# Mutating an antibody Fv against HxlR

The target was the HTH-type transcriptional activator HxlR from Bacillus subtilis.

Target sequence: MSRMDDKRFNCEKELTLAVIGGKWKMLILWHLGKEGTKRFNELKTLIPDITQKILVNQLRELEQDMIVHREVYPVVPPKVEYSLTPHGESLMPILEAMYEWGKGYMELIDIDKNVMKESL

Starting Fv, with heavy (H:) and light (L:) chains each numbered sequentially: VH: QVQLVQSGAEVKKPGASVKVSCKASGYTFNGNVIHWVRQAPGQGLEWMGRIIVIRGKTKYAPRLQDRVTMTRDTSTSTVYMELSSLRSEDTAVYYCARKEGYYGDYWGQGTTVTVSS VL: DVVMTQSPLSLPVTLGQPASISCKSSQSVRYNSYSSGLNWFQQRPGQSPRRLIYEASKRASGVPDRFSGSGSGTDFTLKISRVEAEDVGVYYCMQDLNFPFTFGQGTRLEIK

In silico complex, binder last:
């Protein structure tokens, strides 16, 4: 069942924001897109300000939205990995465009680059 | 589409000042950040500073800070760079430049300033 | 100030052959985990400079894919996979992470 089944949107861009929006999802997607497959603790290390409980919830929502793939390997101890699906990969050009626009906007409003927090 | 057209060549004596203009043709003048870069004859590029057009906010290279002033006139879509107390080593081509989007740029054609006795 | 050092300063190349230019910064110009504030510019004879590469490896709009950049932190490379006659000129690296922005000395690319 989609997380969007009972939601209404003013436009398609609002749907996109419902998928990638919030404080953490774009950071998670960026790391997975730039570095590829990661374990949970690797993502936690890359985003040190996120709590474990929040990261679990963010990854669950991204999996339910078919943006992130969770793979469990039958080894001891169990190995769990996260990666982008093809749908998730298709978001990367959009995230790149948002990044580029944001950098230009930072210069325009004279914001110091040090105000940007990056996971790792 | 933005084009940057600079004022013509200038010859100055040591101790004088020069004011180079950079006129932007384009819809989004106030949304620009304009940089100034100079190039002495046979030498490389030197960043001089930049101006955020909408507020007139400037930042200058420390080596030039006491002698350079950048201003703008939004009614004529023009940015100015003024360099005072000219020395022979200020002889250079002076360029204005802005980014085109987030990953490209436009440059003015350059203004030759010659400082000679 | 961050000092940018290019090598070689003069680069004669045979048409159709690859070319490579090195740029080293006196301190890290790494912006974040995935990019550095490192740019490459081309200045053809008698022309204004033109940005080729930004963030170390990203091609600017309209730049042919024979140009590529690599590196992070302090060591960077511009490569031209197959030099064409129109590539003659001077190539500069530039850091835009720390004020003042600074350029390398330039590398003059010439056809043998």
């Amino acid at each position: 069942m989609s997380r969007m089944d009972d939601k209404r949107f003013n436009c398609e861009k609002e749907l996109t924001l419902a998928v990638i929006g919030g404080k953490w999802k774009m950071l998670i997607l960026w790391h997975l897109g730039k570095e590829g497959t990661k374990r949970f603790n690797e993502l936690k290390t890359l985003i040190p300000d996120i709590t474990q409980k929040i990261l679990v919830n963010q990854l669950r929502e991204l999996e339910q939205d078919m943006i992130v793939h969770r793979e469990v390997y039958p080894v001891v101890p169990p190995k769990v990995e996260y990666s982008l699906t093809p749908h998730g990969e298709s978001l990367m050009p959009i995230l790149e465009a948002m990044y580029e626009w944001g950098k230009g906007y930072m210069e325009l409003i004279d914001i110091d680059k040090n105000v940007m927090k990056e996971s790792l | 589409q933005v084009q940057l057209v600079q004022s013509g060549a200038e010859v100055k004596k040591p101790g004088a000042s020069v004011k180079v203009s950079c006129k932007a043709s384009g819809y989004t003048f106030n949304g620009n950040v304009i940089h100034w870069v100079r190039q002495a004859p046979g030498q490389g590029l030197e960043w001089m500073g930049r101006i955020i057009v909408i507020r007139g906010k400037t930042k200058y290279a420390p080596r030039l800070q006491d002698r350079v002033t950048m201003t703008r006139d939004t009614s004529t879509s023009t940015v100015y760079m003024e360099l005072s107390s000219l020395r022979s080593e200020d002889t250079a081509v002076y360029y204005c430049a802005r980014k085109e989007g987030y990953y490209g740029d436009y440059w003015g054609q350059g203004t030759t300033v010659t400082v000679s006795s | 100030d961050v000092v940018m050092t290019q090598s070689p300063l003069s680069l004669p190349v045979t048409l159709g052959q690859p070319a490579s230019i090195s740029c080293k910064s006196s301190q890290s110009v790494r912006y974040n985990s995935y990019s550095s504030g490192l740019n490459w510019f081309q200045q053809r004879p008698g022309q204004s400079p033109r940005r080729l590469i930004y963030e170390a490896s990203k091609r600017a709009s309209g730049v042919p894919d024979r140009f590529s950049g690599s590196g992070s932190g302090t060591d960077f490379t511009l490569k031209i996979s197959r030099v064409e006659a129109e590539d003659v000129g001077v190539y500069y690296c530039m850091q835009d992470l720390n004020f003042p922005f600074t350029f390398g000395q330039g590398t003059r690319l010439e056809i043998k």

All structures and binding effects described here were predicted by computer, and none was measured in an experiment.

## Design 1

Combining L:Arg30→Gln and L:Ser35→Gly in CDR-L1 was predicted to be damaging. L:Arg30 had made no stable contact, while L:Ser35 had hydrogen-bonded to target Tyr99. Glycine removed that hydroxyl and may have loosened the loop, but the mutant could not be placed reliably on the target, leaving the cause open. The starting Fv remained the current lead.

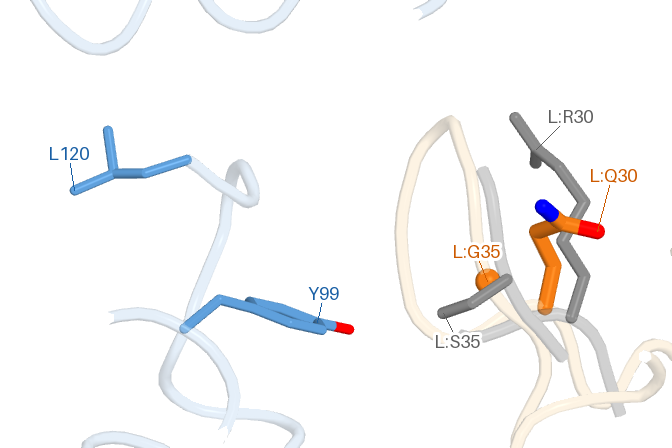
L:Ser35→Gly and L:Arg30→Gln with target Tyr99 and Leu120, showing old side chains in gray, new ones in orange and target residues in blue. Here and below, any dashes link polar atoms that lie close in one sampled model; only those that persist from model to model count as bonds in the text.

## Design 2

L:Asp96→Trp in CDR-L3 was predicted to be damaging. The aspartate had formed a backbone hydrogen bond to target Lys113, whereas tryptophan only grazed target Glu107. Heavy-chain tyrosines gained contacts, but L:Tyr34 stopped packing against target His31. A bulky, uncharged ring may have fitted poorly beside the target lysine, and it was not kept.

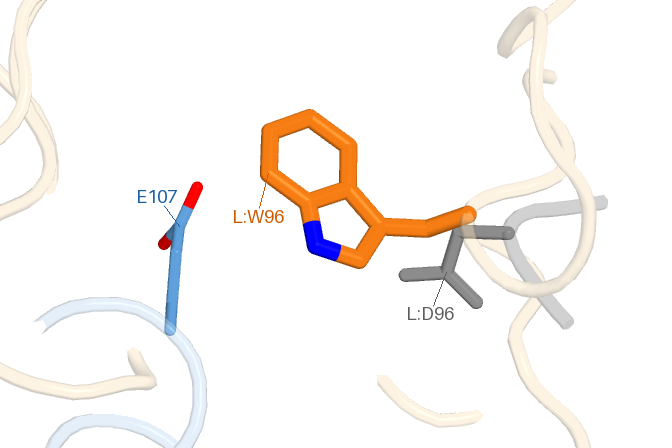
L:Asp96→Trp with target Glu107.

## Design 3

H:Tyr102→Glu in CDR-H3, paired with L:Asn32→Lys in CDR-L1, was predicted to be damaging. H:Tyr102 had rested against target Glu100 and Trp101; glutamate lost the tryptophan contact and brought a negative charge close to Glu100. L:Lys32 kept the packing against target Glu118 and added contacts with target Met116, while L:Tyr34 lost its hold on target His31. Charge repulsion was a plausible cost, although neither mutation was tested alone.

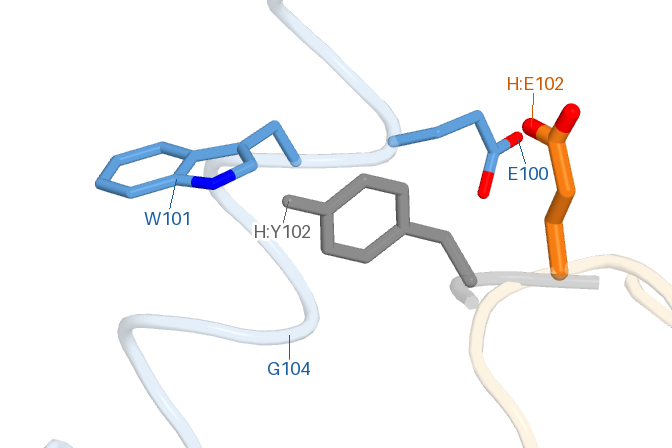
H:Tyr102→Glu with target Glu100, Trp101 and Gly104.

## Design 4

H:Asn32→Tyr with H:Glu100→Asp was predicted to be probably damaging. H:32 in CDR-H1 only brushed target Leu108 before and after, and neither acid at H:100 in CDR-H3 held a contact. Any harm seemed indirect: despite new CDR-L1 contacts, H:Ile52 lost its packing against target Leu108 and L:Ser35 its hydrogen bond to target Tyr99.

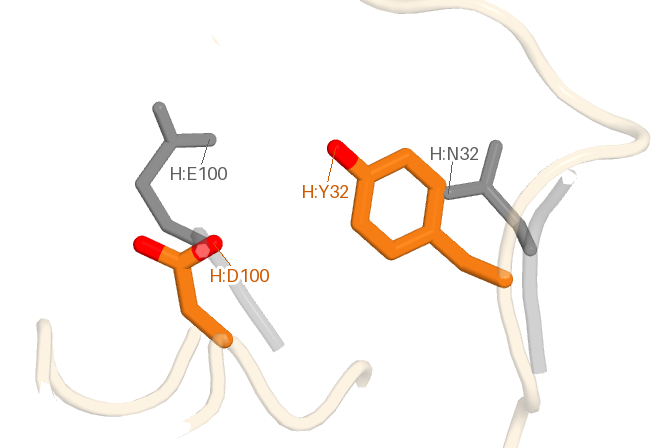
H:Asn32→Tyr and H:Glu100→Asp, with no target residue near enough to draw.

## Design 5

The prediction for L:Leu97→Trp was a damaging effect. This CDR-L3 leucine had lightly touched target Lys113. The larger ring may have lacked room, but the mutant complex was too uncertain for its contacts to supply an explanation.

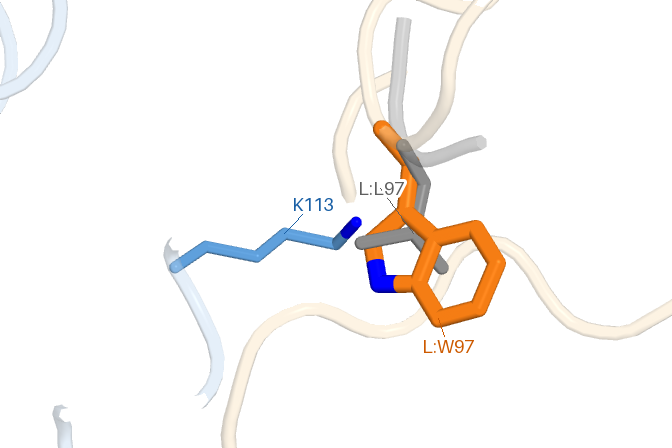
L:Leu97→Trp with target Lys113.

## Design 6

Together, H:Gly31→Met and H:Lys57→Asn were predicted to be tolerated, leaving the current lead in place. H:31 stayed in marginal contact with target Leu108. In CDR-H2, asparagine replaced the lysine's salt bridge to target Asp110 with a hydrogen bond, and H:Lys59 formed a salt bridge instead. That neighbouring positive charge may have compensated for the loss.

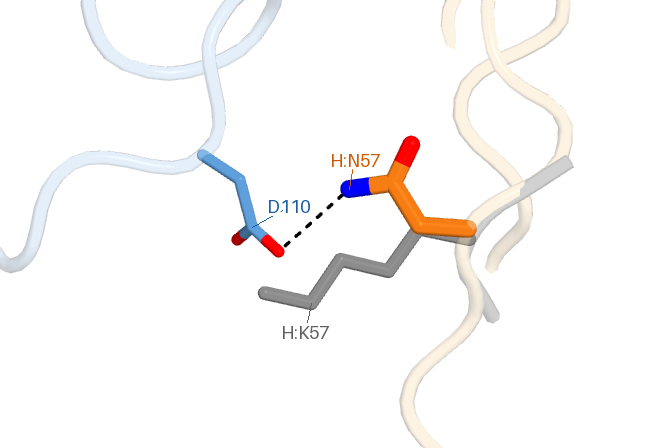
H:Lys57→Asn with target Asp110.

## Design 7

On its own, H:Tyr102→Lys was predicted to be damaging. The ring's packing against target Glu100 and Trp101 disappeared, and lysine found no lasting partner, even though its charge complemented the glutamate. L:Lys58 also lost its salt bridge to target Glu96. Taken with Design 3, this suggested that aromatic packing suited H:102 better than a charge of either sign.

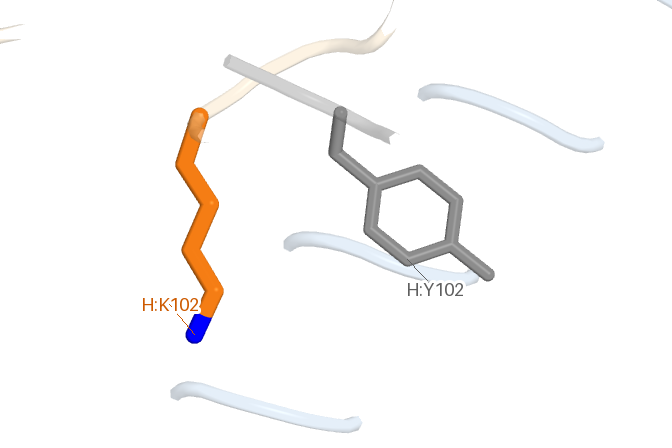
H:Tyr102→Lys, with the old binder overlaid on the new pose and no target residue near enough to draw.

## Design 8

The CDR-L1 pair L:Tyr31→Glu and L:Ser33→Asn was predicted to be tolerated and was not carried forward. L:Tyr31 had packed against target Tyr99, Lys103 and Lys113; glutamate instead formed salt bridges to both lysines. L:Asn33 retained a backbone hydrogen bond with target Glu118. Charge pairing appeared to offset the lost packing, as lysine offers both a charged tip and a hydrocarbon stem.

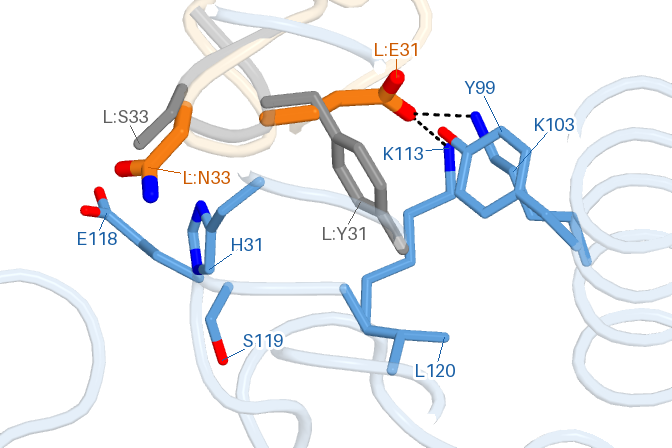
L:Tyr31→Glu and L:Ser33→Asn with target residues including Tyr99, Lys103, Lys113 and Glu118.

## Design 9

H:Ile52→Tyr combined with L:Glu55→Val was predicted to be severely damaging. H:Ile52 in CDR-H2 had packed against target Leu108 and Asp110. L:Glu55 in CDR-L2 had hydrogen-bonded to target Tyr99 and formed a salt bridge with target Lys103, neither of which a valine side chain can do. No dependable pose emerged, so crowding by tyrosine, loss of the acid or both could have been responsible.

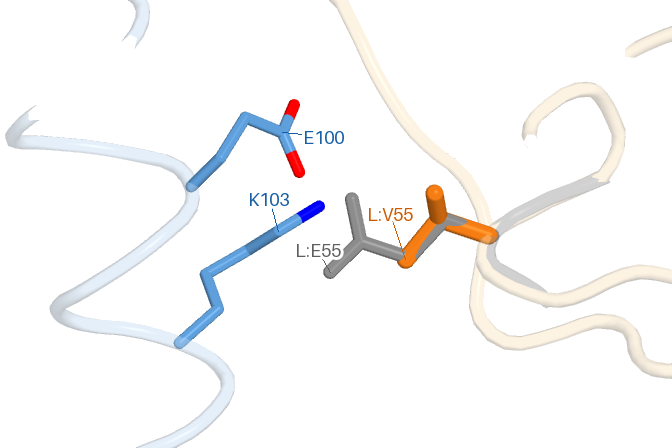
L:Glu55→Val with target Glu100 and Lys103, the old binder overlaid on the new pose.

## Design 10

In CDR-H1, H:Gly31→Val and H:Asn32→Met were predicted to be tolerated, and the current lead was retained. Both original residues had merely skimmed target Leu108. Valine did the same, and methionine made no persistent contact. These positions seemed too peripheral for added hydrophobic surface to help.

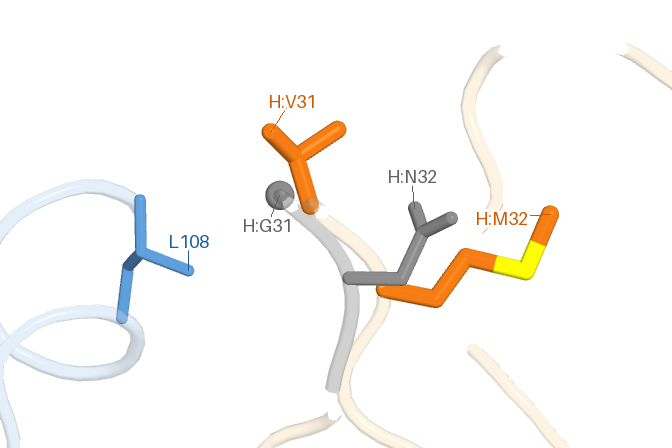
H:Gly31→Val and H:Asn32→Met with target Leu108.

## Design 11

L:Arg30→Ile with L:Ser33→Tyr was predicted to be slightly advantageous, and this design became the current lead. L:30, previously unengaged, gained a backbone hydrogen bond to target Lys117. L:33 exchanged its backbone bond to target Glu118 for packing against the target's helical residues His31 and Leu46. The longer reach may have helped, although L:Tyr34 lost its hydrogen bond to target Glu35 and the two mutations' effects were not separated.

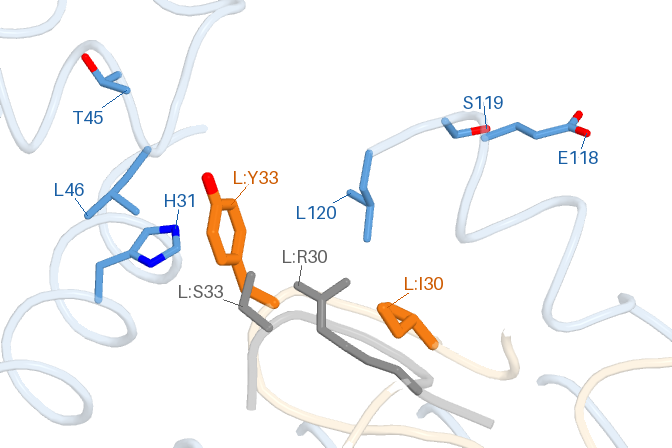
L:Ser33→Tyr and L:Arg30→Ile with target residues including His31, Leu46 and Glu118.

## Design 12

A severely damaging effect was predicted for H:Lys99→Asn with L:Tyr34→Leu. H:Lys99 in CDR-H3 only grazed target Glu107 in the current lead, though the two had formed a salt bridge in the starting Fv. L:Tyr34 had lain against target Trp30, His31, Lys34 and Glu35 and hydrogen-bonded to His31. Leucine lacks both ring and hydroxyl, but with two mutations and no reliable pose, the loss could not be assigned to either.

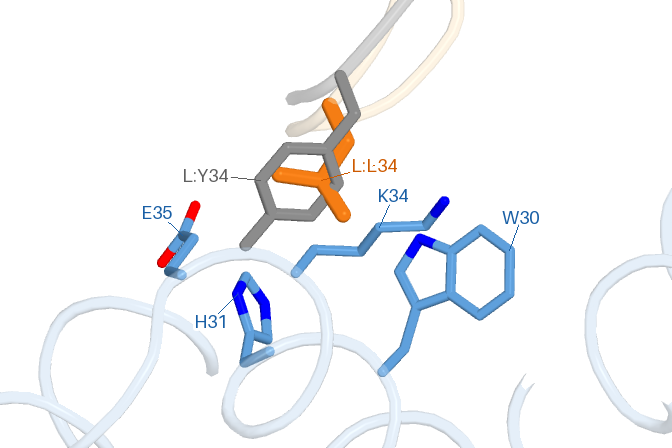
L:Tyr34→Leu with target Trp30, His31, Lys34 and Glu35.

## Design 13

The single mutation L:Tyr33→Arg was predicted to be advantageous and entered the current lead. Arginine gave up packing against target His31, kept target Leu46, reached target Leu120 and formed a salt bridge with target Glu35. L:Tyr34 also regained its hydrogen bond to that glutamate. Arginine probably suited this site because it combined reach with a positive charge, which serine, asparagine and tyrosine had all lacked.

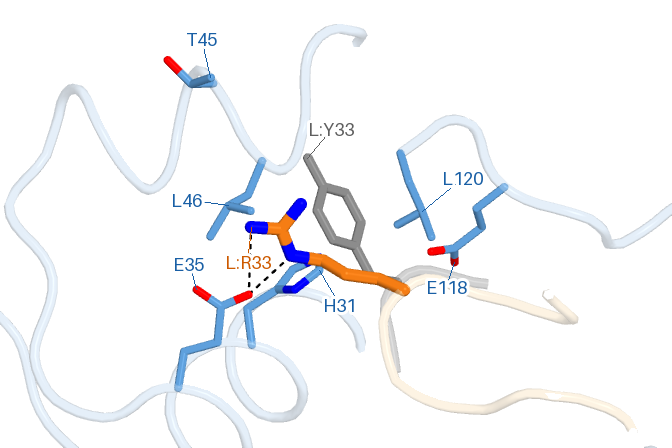
L:Tyr33→Arg with target residues including His31, Glu35, Leu46 and Leu120.

## Design 14

L:Ile30→Arg and L:Gly37→Asp were together predicted to be strongly advantageous, and both joined the current lead. Restoring arginine at L:30 replaced a faint touch on target Leu120 with no stable contact. At L:37, also in CDR-L1, glycine had had no partner, while aspartate formed a salt bridge with target Lys103. Hydrogen bonds also appeared from H:Tyr102 to that lysine and from L:Tyr54 to target Glu100. The contacts suggested better pairing around the lysine, though neither mutation was isolated.

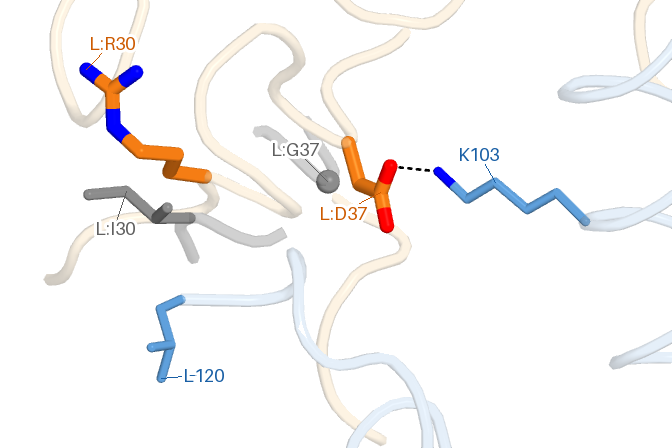
L:Ile30→Arg and L:Gly37→Asp with target Lys103 and Leu120.

## Design 15

L:Tyr34→Trp was predicted to be damaging. Tryptophan still packed against target Trp30, His31 and Lys34, hydrogen-bonded to target Glu35 and additionally reached target Glu118. However, it lost the hydrogen bond to His31 and the packing against Glu35, and neighbouring L:Arg33 came away from target Leu46. As Design 12 had hinted, this site seemed to prefer tyrosine's particular shape and hydroxyl.

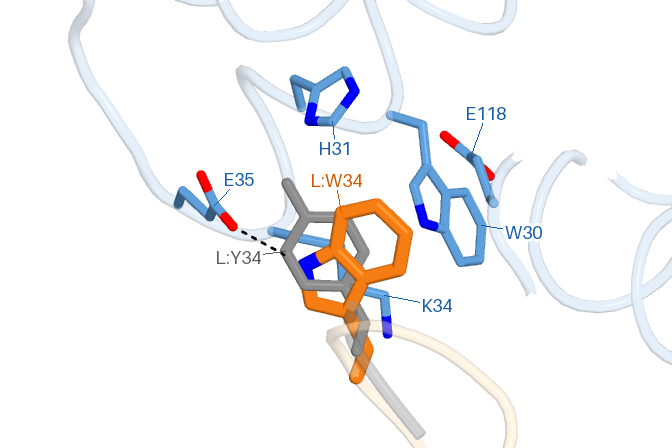
L:Tyr34→Trp with target Trp30, His31, Lys34, Glu35 and Glu118.

## Design 16

L:Val29→Leu with L:Phe101→Tyr was predicted to be tolerated, without displacing the current lead. L:29 in CDR-L1 had no regular target contact in either form, and L:101 in CDR-L3 went from none to a light touch on target Glu107. These conservative changes probably lay too far from the main contacts to matter.

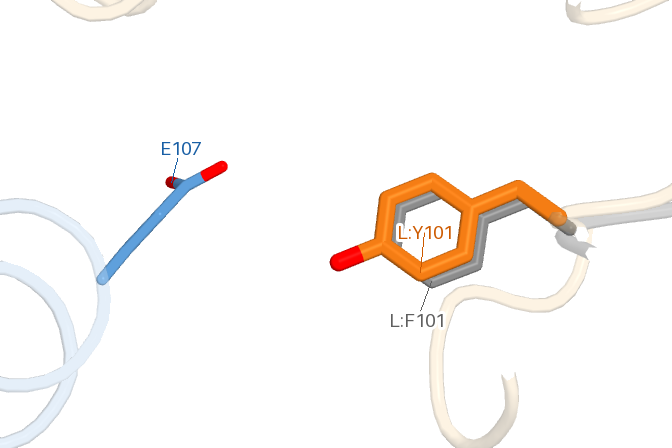
L:Phe101→Tyr with target Glu107.

## Design 17

Introduced together, L:Ser35→Phe and L:Tyr54→His were predicted to be tolerated and were not adopted. Phenylalanine traded serine's hydrogen bond to target Tyr99 for packing against target Trp30 and Tyr99. At framework position L:54, histidine lost the hydrogen bond and packing with target Glu100, but H:Tyr103 took over both. These exchanges may have roughly balanced.

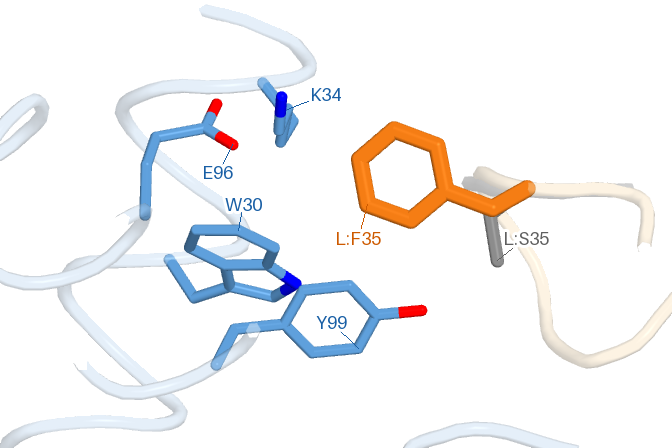
L:Ser35→Phe with target Trp30, Lys34, Glu96 and Tyr99.

## Design 18

H:Tyr103→Arg with L:Asp37→Leu was predicted to be damaging. H:Tyr103 in CDR-H3 had only brushed target Glu100, and arginine held no contact. L:Leu37 packed against target Lys113 but could not keep the salt bridge to target Lys103, which also lost its contacts with H:Tyr102. This fitted a preference for an acid at L:37, although the heavy-chain mutation may have contributed.

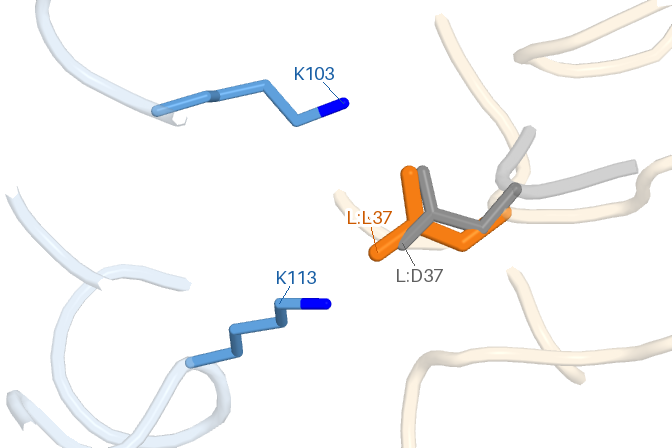
L:Asp37→Leu with target Lys103 and Lys113.

## The final lead and what HxlR favored

Design 14 was the best overall, with predicted binding far better than that of the starting Fv. Because L:30 had returned to arginine, its net mutations were L:Ser33→Arg and L:Gly37→Asp.

Final sequence: VH: QVQLVQSGAEVKKPGASVKVSCKASGYTFNGNVIHWVRQAPGQGLEWMGRIIVIRGKTKYAPRLQDRVTMTRDTSTSTVYMELSSLRSEDTAVYYCARKEGYYGDYWGQGTTVTVSS VL: DVVMTQSPLSLPVTLGQPASISCKSSQSVRYNRYSSDLNWFQQRPGQSPRRLIYEASKRASGVPDRFSGSGSGTDFTLKISRVEAEDVGVYYCMQDLNFPFTFGQGTRLEIK

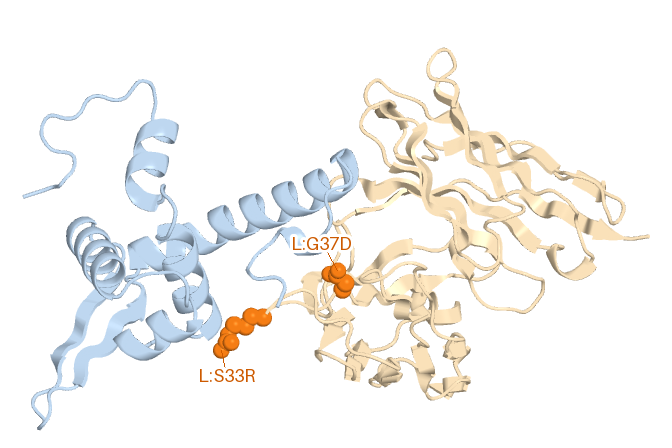
The final complex, with the target in pale blue, the binder in pale orange and side chains that differ from the start as orange spheres.

The predictions favored charges placed against opposite charges on the target's helices: a long, basic side chain at L:33 for target Glu35, and acids at L:37 and L:55 for target Lys103. In the confidently modelled final interface, L:Lys58 also paired with target Glu96 and Glu100, H:Lys99 with target Glu107, and H:Arg50 and H:Lys57 with target Asp110. Tyrosine was preferred at L:34, against target Trp30, His31, Lys34 and Glu35, and at H:102, against target Glu100 and Lys103.

The predictions left room for variation at peripheral sites such as H:31 and L:29, and where one contact could replace another, as at L:31 and H:57. They disfavored a charge at H:102 and tryptophan at L:34, L:96 or L:97. On the evidence of paired mutations, they also favored keeping the acids beside target Lys103 over replacing them with hydrophobic side chains.